User: The site on this TetR-family transcriptional regulator from Mycobacterium is mostly helical, with leucines and valines scattered among acidic and basic side chains. How can a nanobody cover the greasy parts without burying a charge that has no partner?

The target is: MFASRAALLGRVWLRAGYRFLKTQTALVDQALSASVRRAGVEAVVAAADAPVVFAEQYPDSSRLLLTVRREELLKSFLPNEIEIELRELDALLISLLTRLAVVIWDRKDTGAIDTITTCLMDLPTAVLLHRDRLGNKTARKHLHAAVRAVLEVGPPP

The starting nanobody is: QVQLQESGGGLVQPGGSLRLSCAASGFKLDFYVMSWVRQAPGEGREWVSAILSFTGTTYYADSVKGRFTIARDNVKNTLYLLMDSLKSDDTAVYYCARSYGPRLSIRYIDIWGQGTQVTVSS

Folding the sequences together gives this model.
């Protein structure tokens, strides 16, 4: 009869998630299209900065993604369509991570992808999101510096 | 699975026009850099045009600027190449391609279509 509360929340969350990934992917594309030295490094830095850009453009979607965890949604009884779309969103994220690893290091292996994941997920989460610092200019600069440092070390051999 | 299928090629006179279409299945076009690449008989593949994910910023090889237009329809999940003022030098098989690297590099294309023949002759 009516969609469940979990199904409605899942759809709204997916919309916000797709919107975030669109923002992040556009930032990567713009950085890679520029005629600059180390365009791949700049693309990873831009992708890591996406939570700040996204929060400025879509504050309600940003708040939703911060307060509702994907894992908590999966504990609900979701319609199959929503579970399929969650997997599609994951695949798009993995594709972006792989794209960046290929551009920078010509690698598709787990070590290279994990290093990009550190830059795009672990560092922004720790530096900006868990500490509620999306509006903090100094934290943003620290994030960029940390990402560049991780890329300078590079993936394991 | 993931597929690209081109259509709209054919025989045309110099100065004529064609519209190529590329139907994508198994993925969303606007999440990827999409390209057209062509291959003339006995030659290597030549990058023609690209459209960036989401922003829709377009790029063209110098040989086709002002004559060709790349476009996409995200509802139909279809990429287009509108070709005007065709010349004999445009005779080639045209491929729709999905890219994840710099717009001019064929190296970063991971999915190719089957190709559609365009022949420009008097």
């Amino acid at each position: 009869m009516f969609a469940s509360r979990a199904a409605l929340l899942g759809r709204v969350w997916l919309r916000a998630g797709y919107r975030f990934l669109k923002t992040q992917t556009a930032l990567v594309d713009q950085a890679l299209s520029a005629s600059v030295r180390r365009a791949g490094v700049e693309a990873v830095v831009a992708a890591a900065d996406a939570p700040v850009v996204f929060a400025e453009q879509y504050p309600d979607s940003s708040r939703l993604l911060l307060t509702v965890r994907r894992e908590e949604l999966l504990k609900s009884f979701l319609p199959n369509e929503i579970e399929i779309e969650l997997r599609e969103l994951d695949a798009l994220l993995i594709s972006l991570l792989t794209r960046l690893a290929v551009v920078i290091w010509d690698r598709k292996d787990t070590g290279a992808i994990d290093t990009i994941t550190t830059c795009l997920m672990d560092l922004p989460t720790a530096v900006l999101l868990h500490r509620d610092r999306l509006g903090n200019k100094t934290a943003r600069k620290h994030l960029h510096a940390a990402v560049r440092a991780v890329l300078e070390v590079g993936p394991p051999p | 699975q993931v597929q690209l299928q081109e259509s709209g090629g054919g025989l045309v006179q110099p100065g004529g026009s064609l519209r190529l279409s590329c139907a994508a299945s198994g993925f969303k076009l606007d999440f990827y850099v999409m390209s057209w690449v062509r291959q003339a008989p006995g030659e290597g593949r030549e990058w023609v045009s690209a459209i960036l994910s989401f922003t829709g910023t377009t790029y063209y090889a110098d040989s086709v600027k002002g004559r060709f237009t790349i476009a996409r329809d995200n509802v139909k999940n279809t990429l287009y190449l509108l070709m005007d003022s065709l010349k004999s030098d445009d005779t080639a098989v045209y491929y729709c391609a999905r890219s994840y690297g710099p717009r001019l590099s064929i190296r970063y294309i991971d999915i190719w279509g089957q190709g559609t023949q365009v022949t420009v002759s008097s």

Reply: We can compare each mutant with the incumbent, meaning the best design so far. Every structure and every effect on binding described here is computed, not measured. Numbering runs sequentially along each chain, without an antibody scheme, and changes are always in the binder.

User: What does F31I do in CDR1?

Reply: F31I is inferior by the score, so the starting design stays. It trades an aromatic ring for a smaller, branched hydrocarbon. Neither design settles into a reliable position on the target, so contacts cannot explain the difference.

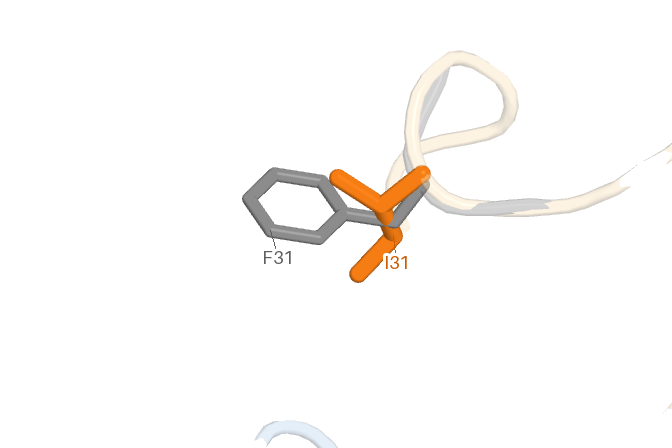
F31I, with the old binder laid onto the new pose; close-ups show the old side chain gray, the new one orange and target residues blue, though none is near enough here. These views use one predicted model apiece and draw its polar contacts as dashes; some don't hold up in repeat predictions, and the text doesn't count them.

User: What about L29F+F54Y+G101E, one change in each CDR?

Reply: This mutant is far superior by the score and becomes the incumbent. The binder now has a defined pose. Its Y54 lies against target K22, T25 and A26, with a backbone hydrogen bond to target D29. Binder E101 grazes target V102 and V103, while binder F29 makes no consistent contact. This comparison alone cannot divide the credit.

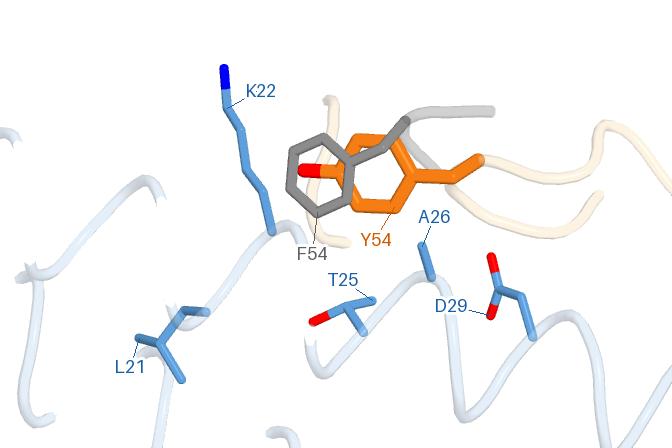
F54Y beside target L21, K22, T25, A26 and D29.

User: Suppose E101G restores the glycine in CDR3.

Reply: E101G is far inferior by the score. The defined pose disappears, so the glutamate matters even with the other two changes present. Its faint contact with target V102 and V103 hardly explains that. It may complement the charge of nearby target R99, or glycine may leave the loop too flexible.

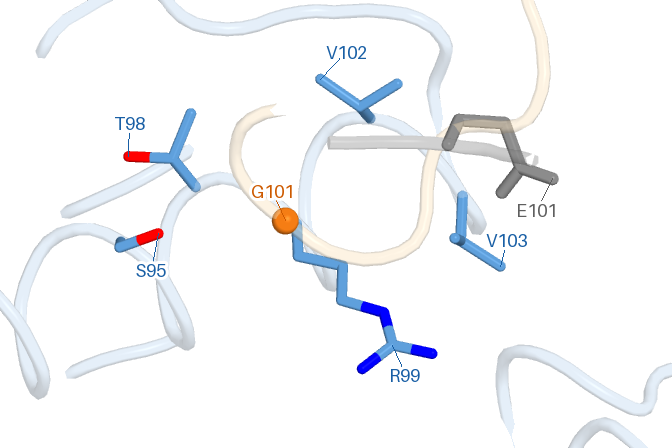
E101G laid onto the earlier pose, with target S95, T98, R99, V102 and V103.

User: How does Y32L fare in CDR1?

Reply: By the score, Y32L is far inferior. The tyrosine rests against target L92 and S95, whereas the leucine mutant cannot be placed reliably. Leucine is still hydrophobic, which suggests that this spot needs the reach or flat shape of the ring.

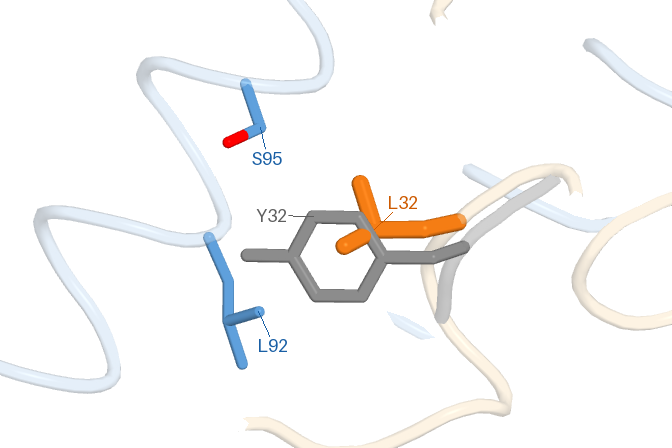
Y32L near target L92 and S95.

User: And an acid next door, F31E?

Reply: F31E is also far inferior by the score. In the incumbent, F31 nestles among target Y18, L21, K22 and L92, and with glutamate no dependable pose remains. Despite the lysine, these surroundings are largely nonpolar and probably repay little of the cost of stripping water from a carboxylate.

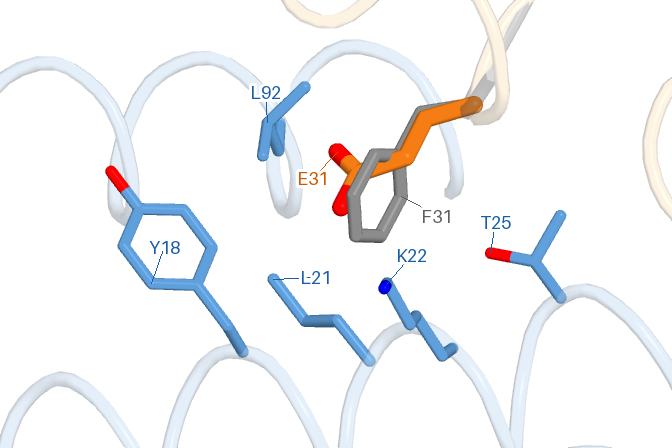
F31E laid onto the earlier pose, among target Y18, L21, K22, T25 and L92.

User: What happens with T55S+Y59N+Y100H?

Reply: The combination is inferior by the score, and by a wide margin. In CDR2, T55 contacts target D29 and Q30 and hydrogen-bonds to target S33; serine keeps only the D29 contact. Binder Y59 brushes target L32 and S33, while asparagine finds no steady partner. In CDR3, Y100 lies along target S95, T98 and R99; histidine gains a hydrogen bond to S95 but loses R99. The salt bridge from binder D30 to target K22 also goes. These losses may add up, and no single change can be blamed.

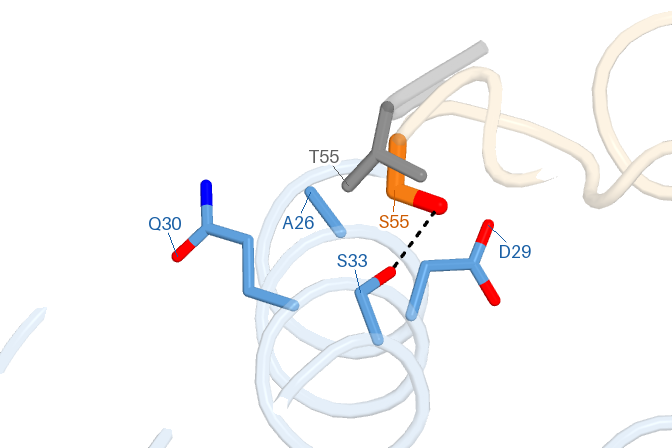
T55S with target A26, D29, Q30 and S33.

User: How does the shorter acid in F31D compare?

Reply: F31D is far inferior to the incumbent by the score. The ring's contacts with target Y18, L21, K22 and L92 give way to an uncertain placement. Aspartate likely shares glutamate's burial problem while filling even less space.

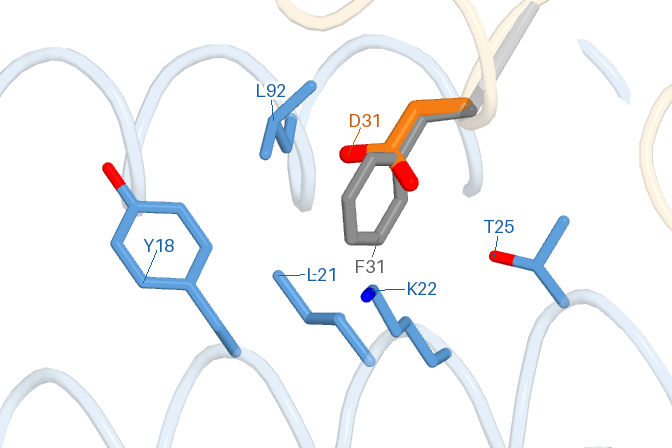
F31D laid onto the earlier pose, with target Y18, L21, K22, T25 and L92.

User: And the opposite charge, F31K?

Reply: Again the mutant is far inferior by the score, and it has no trustworthy pose. Since both signs of charge fare badly, the patch around target L21 and L92 seems to prefer an uncharged partner. The earlier isoleucine result hints that shape counts too.

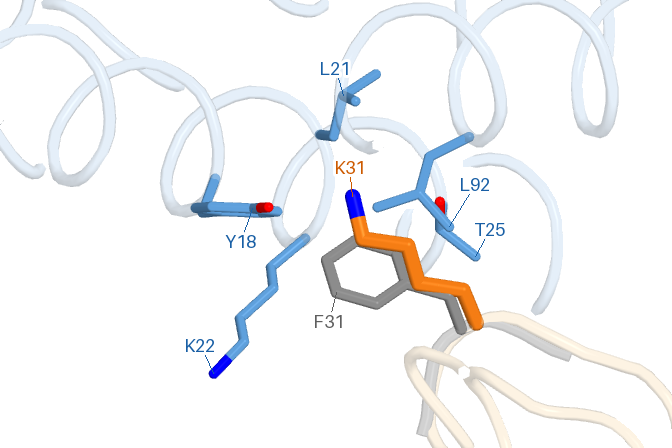
F31K laid onto the earlier pose, beside target Y18, L21, K22, T25 and L92.

User: What does K28T do, earlier in CDR1?

Reply: K28T comes out far inferior by the score. The lysine stretches along target Y18, E88 and L92, and with threonine the pose becomes uncertain. A long hydrocarbon stem with a positive tip plausibly suits this mixed greasy and acidic surface, and threonine offers neither.

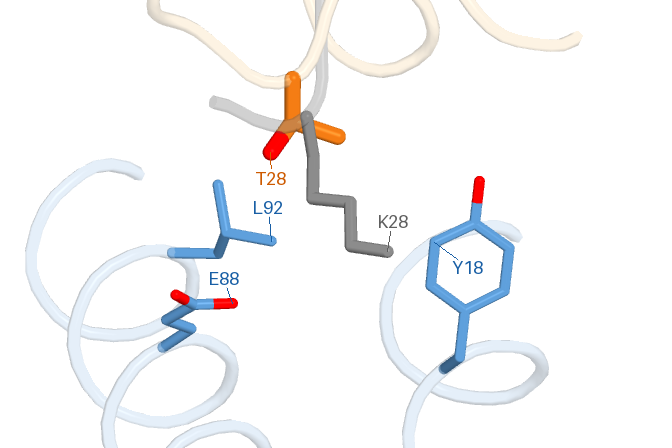
K28T near target Y18, E88 and L92.

User: What about a small polar residue in CDR3, E101S?

Reply: By the score, E101S is far inferior. Glutamate only skims target V102 and V103, yet serine leaves the binder without a clear position. Glycine's flexibility is therefore unlikely to be the whole explanation at this position, and glutamate's charge or length probably matters.

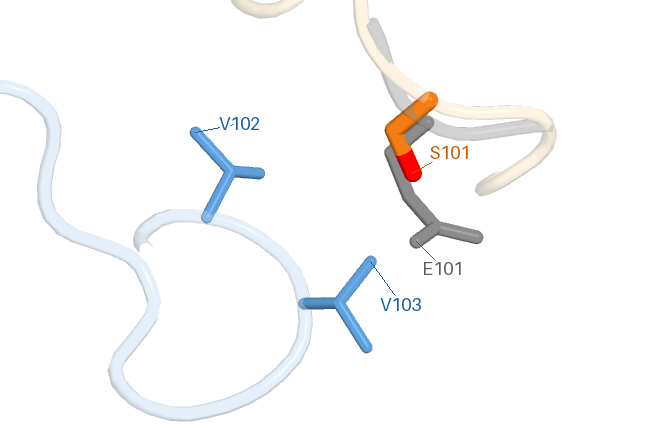
E101S laid onto the earlier pose, with target V102 and V103.

User: How does Y54R+E101Y+R103A turn out?

Reply: It is inferior by the score, and the binder docks differently. Its residue 54 leaves target K22, T25, A26 and D29 for target I84 and a salt bridge with target E88. Binder residues 101 and 103, formerly just touching the target around V103, move too: Y101 meets target R70, L93 and M121, and A103 meets target T117. With the whole pose altered, the individual effects cannot be separated.

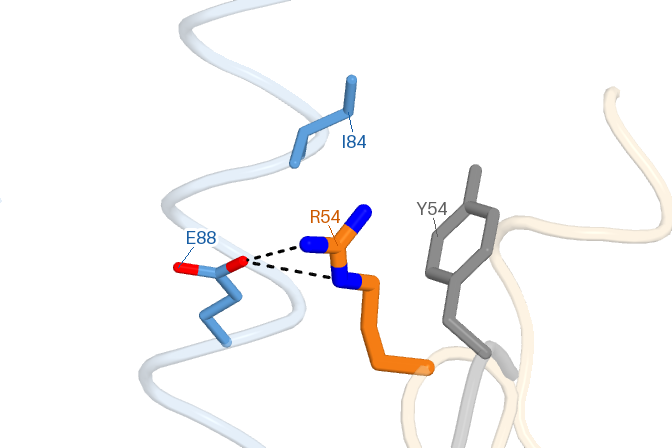
Y54R, with the old binder laid onto the new pose, beside target I84 and E88.

User: What if Y54F removes just the hydroxyl?

Reply: Y54F is superior by the score and is carried forward. Phenylalanine keeps the contacts with target K22, T25 and A26 and the backbone hydrogen bond to target D29, so the hydroxyl appears dispensable. The contacts at this position do not explain the gain, which comes even though binder D30 loses its salt bridge to target K22.

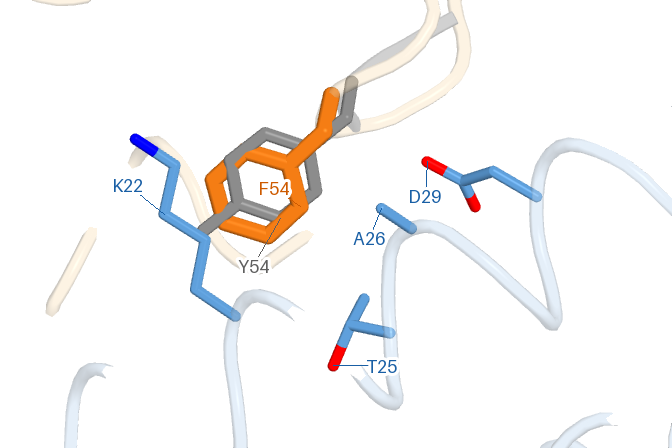
Y54F against target K22, T25, A26 and D29.

User: What does L52N+S53N+F54E do to CDR2?

Reply: This mutant is far inferior to the new incumbent by the score. Before the changes, binder L52 touches target D29 and S33, binder S53 hydrogen-bonds to D29 through both backbone and side chain, and binder F54 covers target K22, T25 and A26. Afterward no reliable pose emerges. Lost nonpolar surface and an acid near target D29 are plausible causes, though neither is isolated.

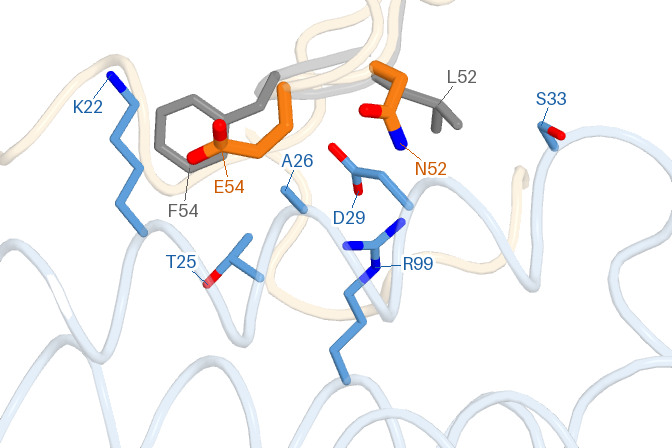
F54E and L52N laid onto the earlier pose, with target K22, T25, A26, D29, S33 and R99.

User: And V33D in CDR1?

Reply: V33D proves far inferior by the score. Valine lightly touches target R99, so an acid might seem a natural partner, but the mutant has no settled placement. Perhaps aspartate is partly buried without the geometry for a salt bridge, or it disturbs the binder's own loops.

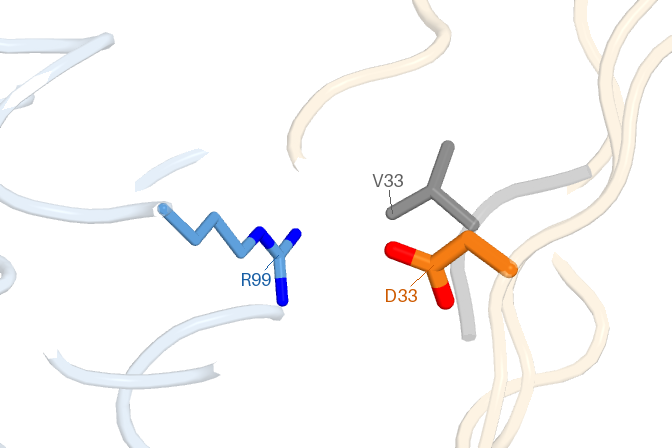
V33D beside target R99.

User: How does Y100Q fare?

Reply: The score marks Y100Q as far inferior. In this incumbent the tyrosine presses against target T98 and R99, with a backbone hydrogen bond to the latter. Glutamine leaves the pose unresolved, possibly because a flexible amide cannot replace a broad ring against the helix.

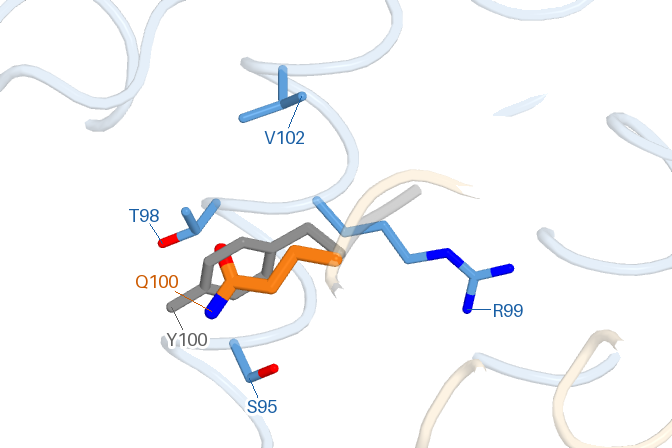
Y100Q with target S95, T98, R99 and V102.

User: What about F31Y+S53G+Y108I?

Reply: Together they are inferior by the score. Binder Y31 keeps the ring's contacts with target L21, K22 and L92 and adds a hydrogen bond to the backbone of target Y18. Binder G53 retains the backbone bond to target D29 but lacks serine's side-chain bond. In CDR3, I108 still touches target V102 but gives up tyrosine's packing and hydrogen bonds with target D106. Binder Y100 gains contact with target V102. The lost polar bonds may outweigh the gains, but F31Y cannot be judged separately.

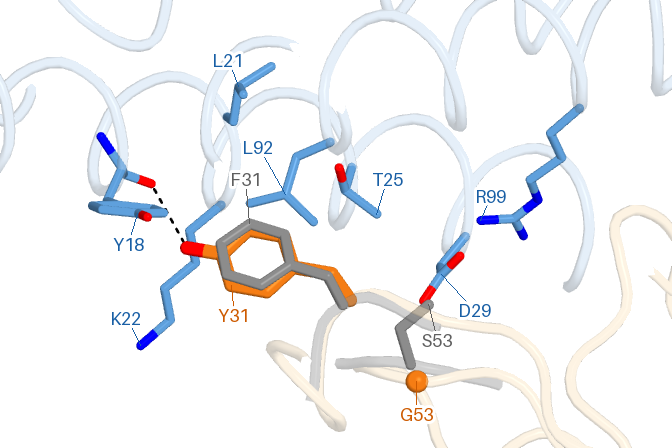
F31Y and S53G with target Y18, L21, K22, T25, D29, L92 and R99.

User: What does a larger side chain do in CDR3, with L104F?

Reply: L104F is inferior by the score. Leucine fits against target V36, R37 and V102, whereas phenylalanine holds no consistent contact. Binder E101 gains contact with target V102, but binder Y100 loses its packing against target R99. The ring may fit poorly and shift the loop.

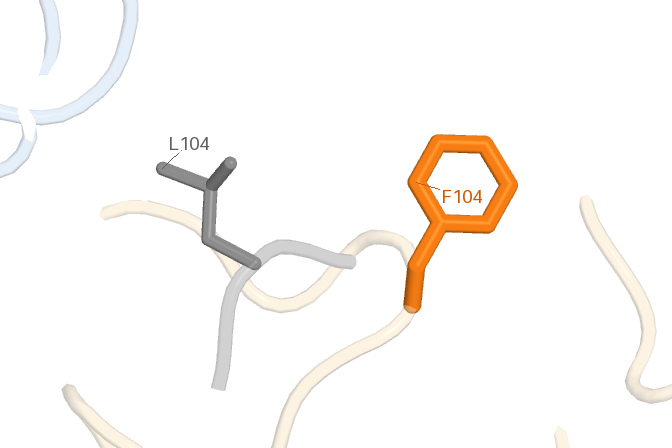
L104F, with the old binder laid onto the new pose and no target residue near enough to draw.

User: And F54M?

Reply: F54M is about level by the score, so the incumbent stays. Methionine covers the same target residues, K22, T25 and A26, keeps the backbone bond to target D29 and also leans against that residue. Binder D30 regains its salt bridge to target K22, binder V33 packs against target R99, and binder T55 adds a backbone bond to target D29. These extra contacts bring no clear benefit, but the tie suggests that position 54 can do without an aromatic ring.

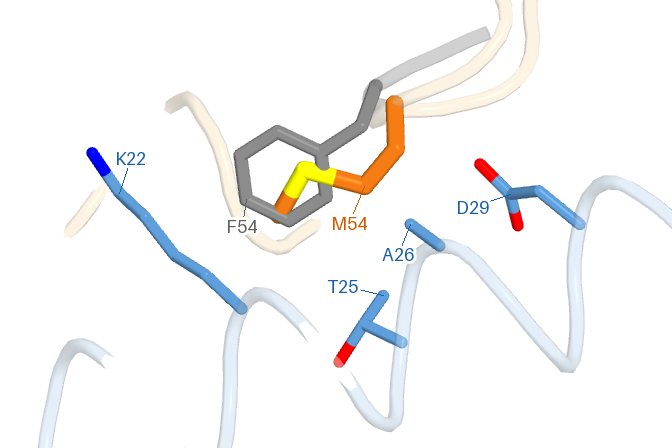
F54M against target K22, T25, A26 and D29.

User: Which design ranks highest overall?

Reply: It is the incumbent left by Y54F, which differs from the start by L29F+G101E. It is far superior to the start by the score, and its predicted interface is moderately confident. In this model, binder E101 forms a salt bridge with target R99 and contacts target V36 and V103. The contribution of L29F is never isolated.

Its sequence is: QVQLQESGGGLVQPGGSLRLSCAASGFKFDFYVMSWVRQAPGEGREWVSAILSFTGTTYYADSVKGRFTIARDNVKNTLYLLMDSLKSDDTAVYYCARSYEPRLSIRYIDIWGQGTQVTVSS

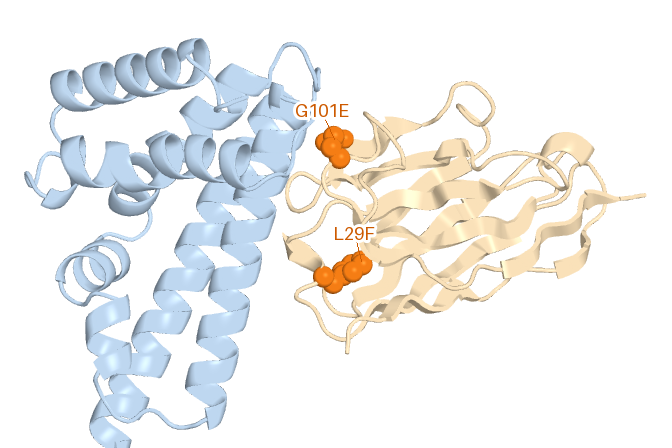
The whole final complex, with the target pale blue, the binder pale orange and side chains that differ from the start as orange spheres.

User: So what does this target want from a binder?

Reply: The predictions favor nonpolar cover on the helices, bordered by matched charges. In CDR1, that means rings at 31 and 32 around target L92, and a long, positive K28 that pairs with target E85. In CDR2, they favor phenylalanine or methionine at 54, with S53 hydrogen-bonding to target D29. In CDR3, they favor Y100 and an acidic E101 at target R99, and leucine at 104 against target V36 and V102. Binder R107 and Y108 engage target D106, though neither they nor S53 are tested alone.

The predictions argue against charge at binder position 31, aspartate at 33, smaller replacements at 28, 32, 100 or 101, and phenylalanine at 104. Here, an opposite charge nearby or an added contact is not enough to improve predicted binding.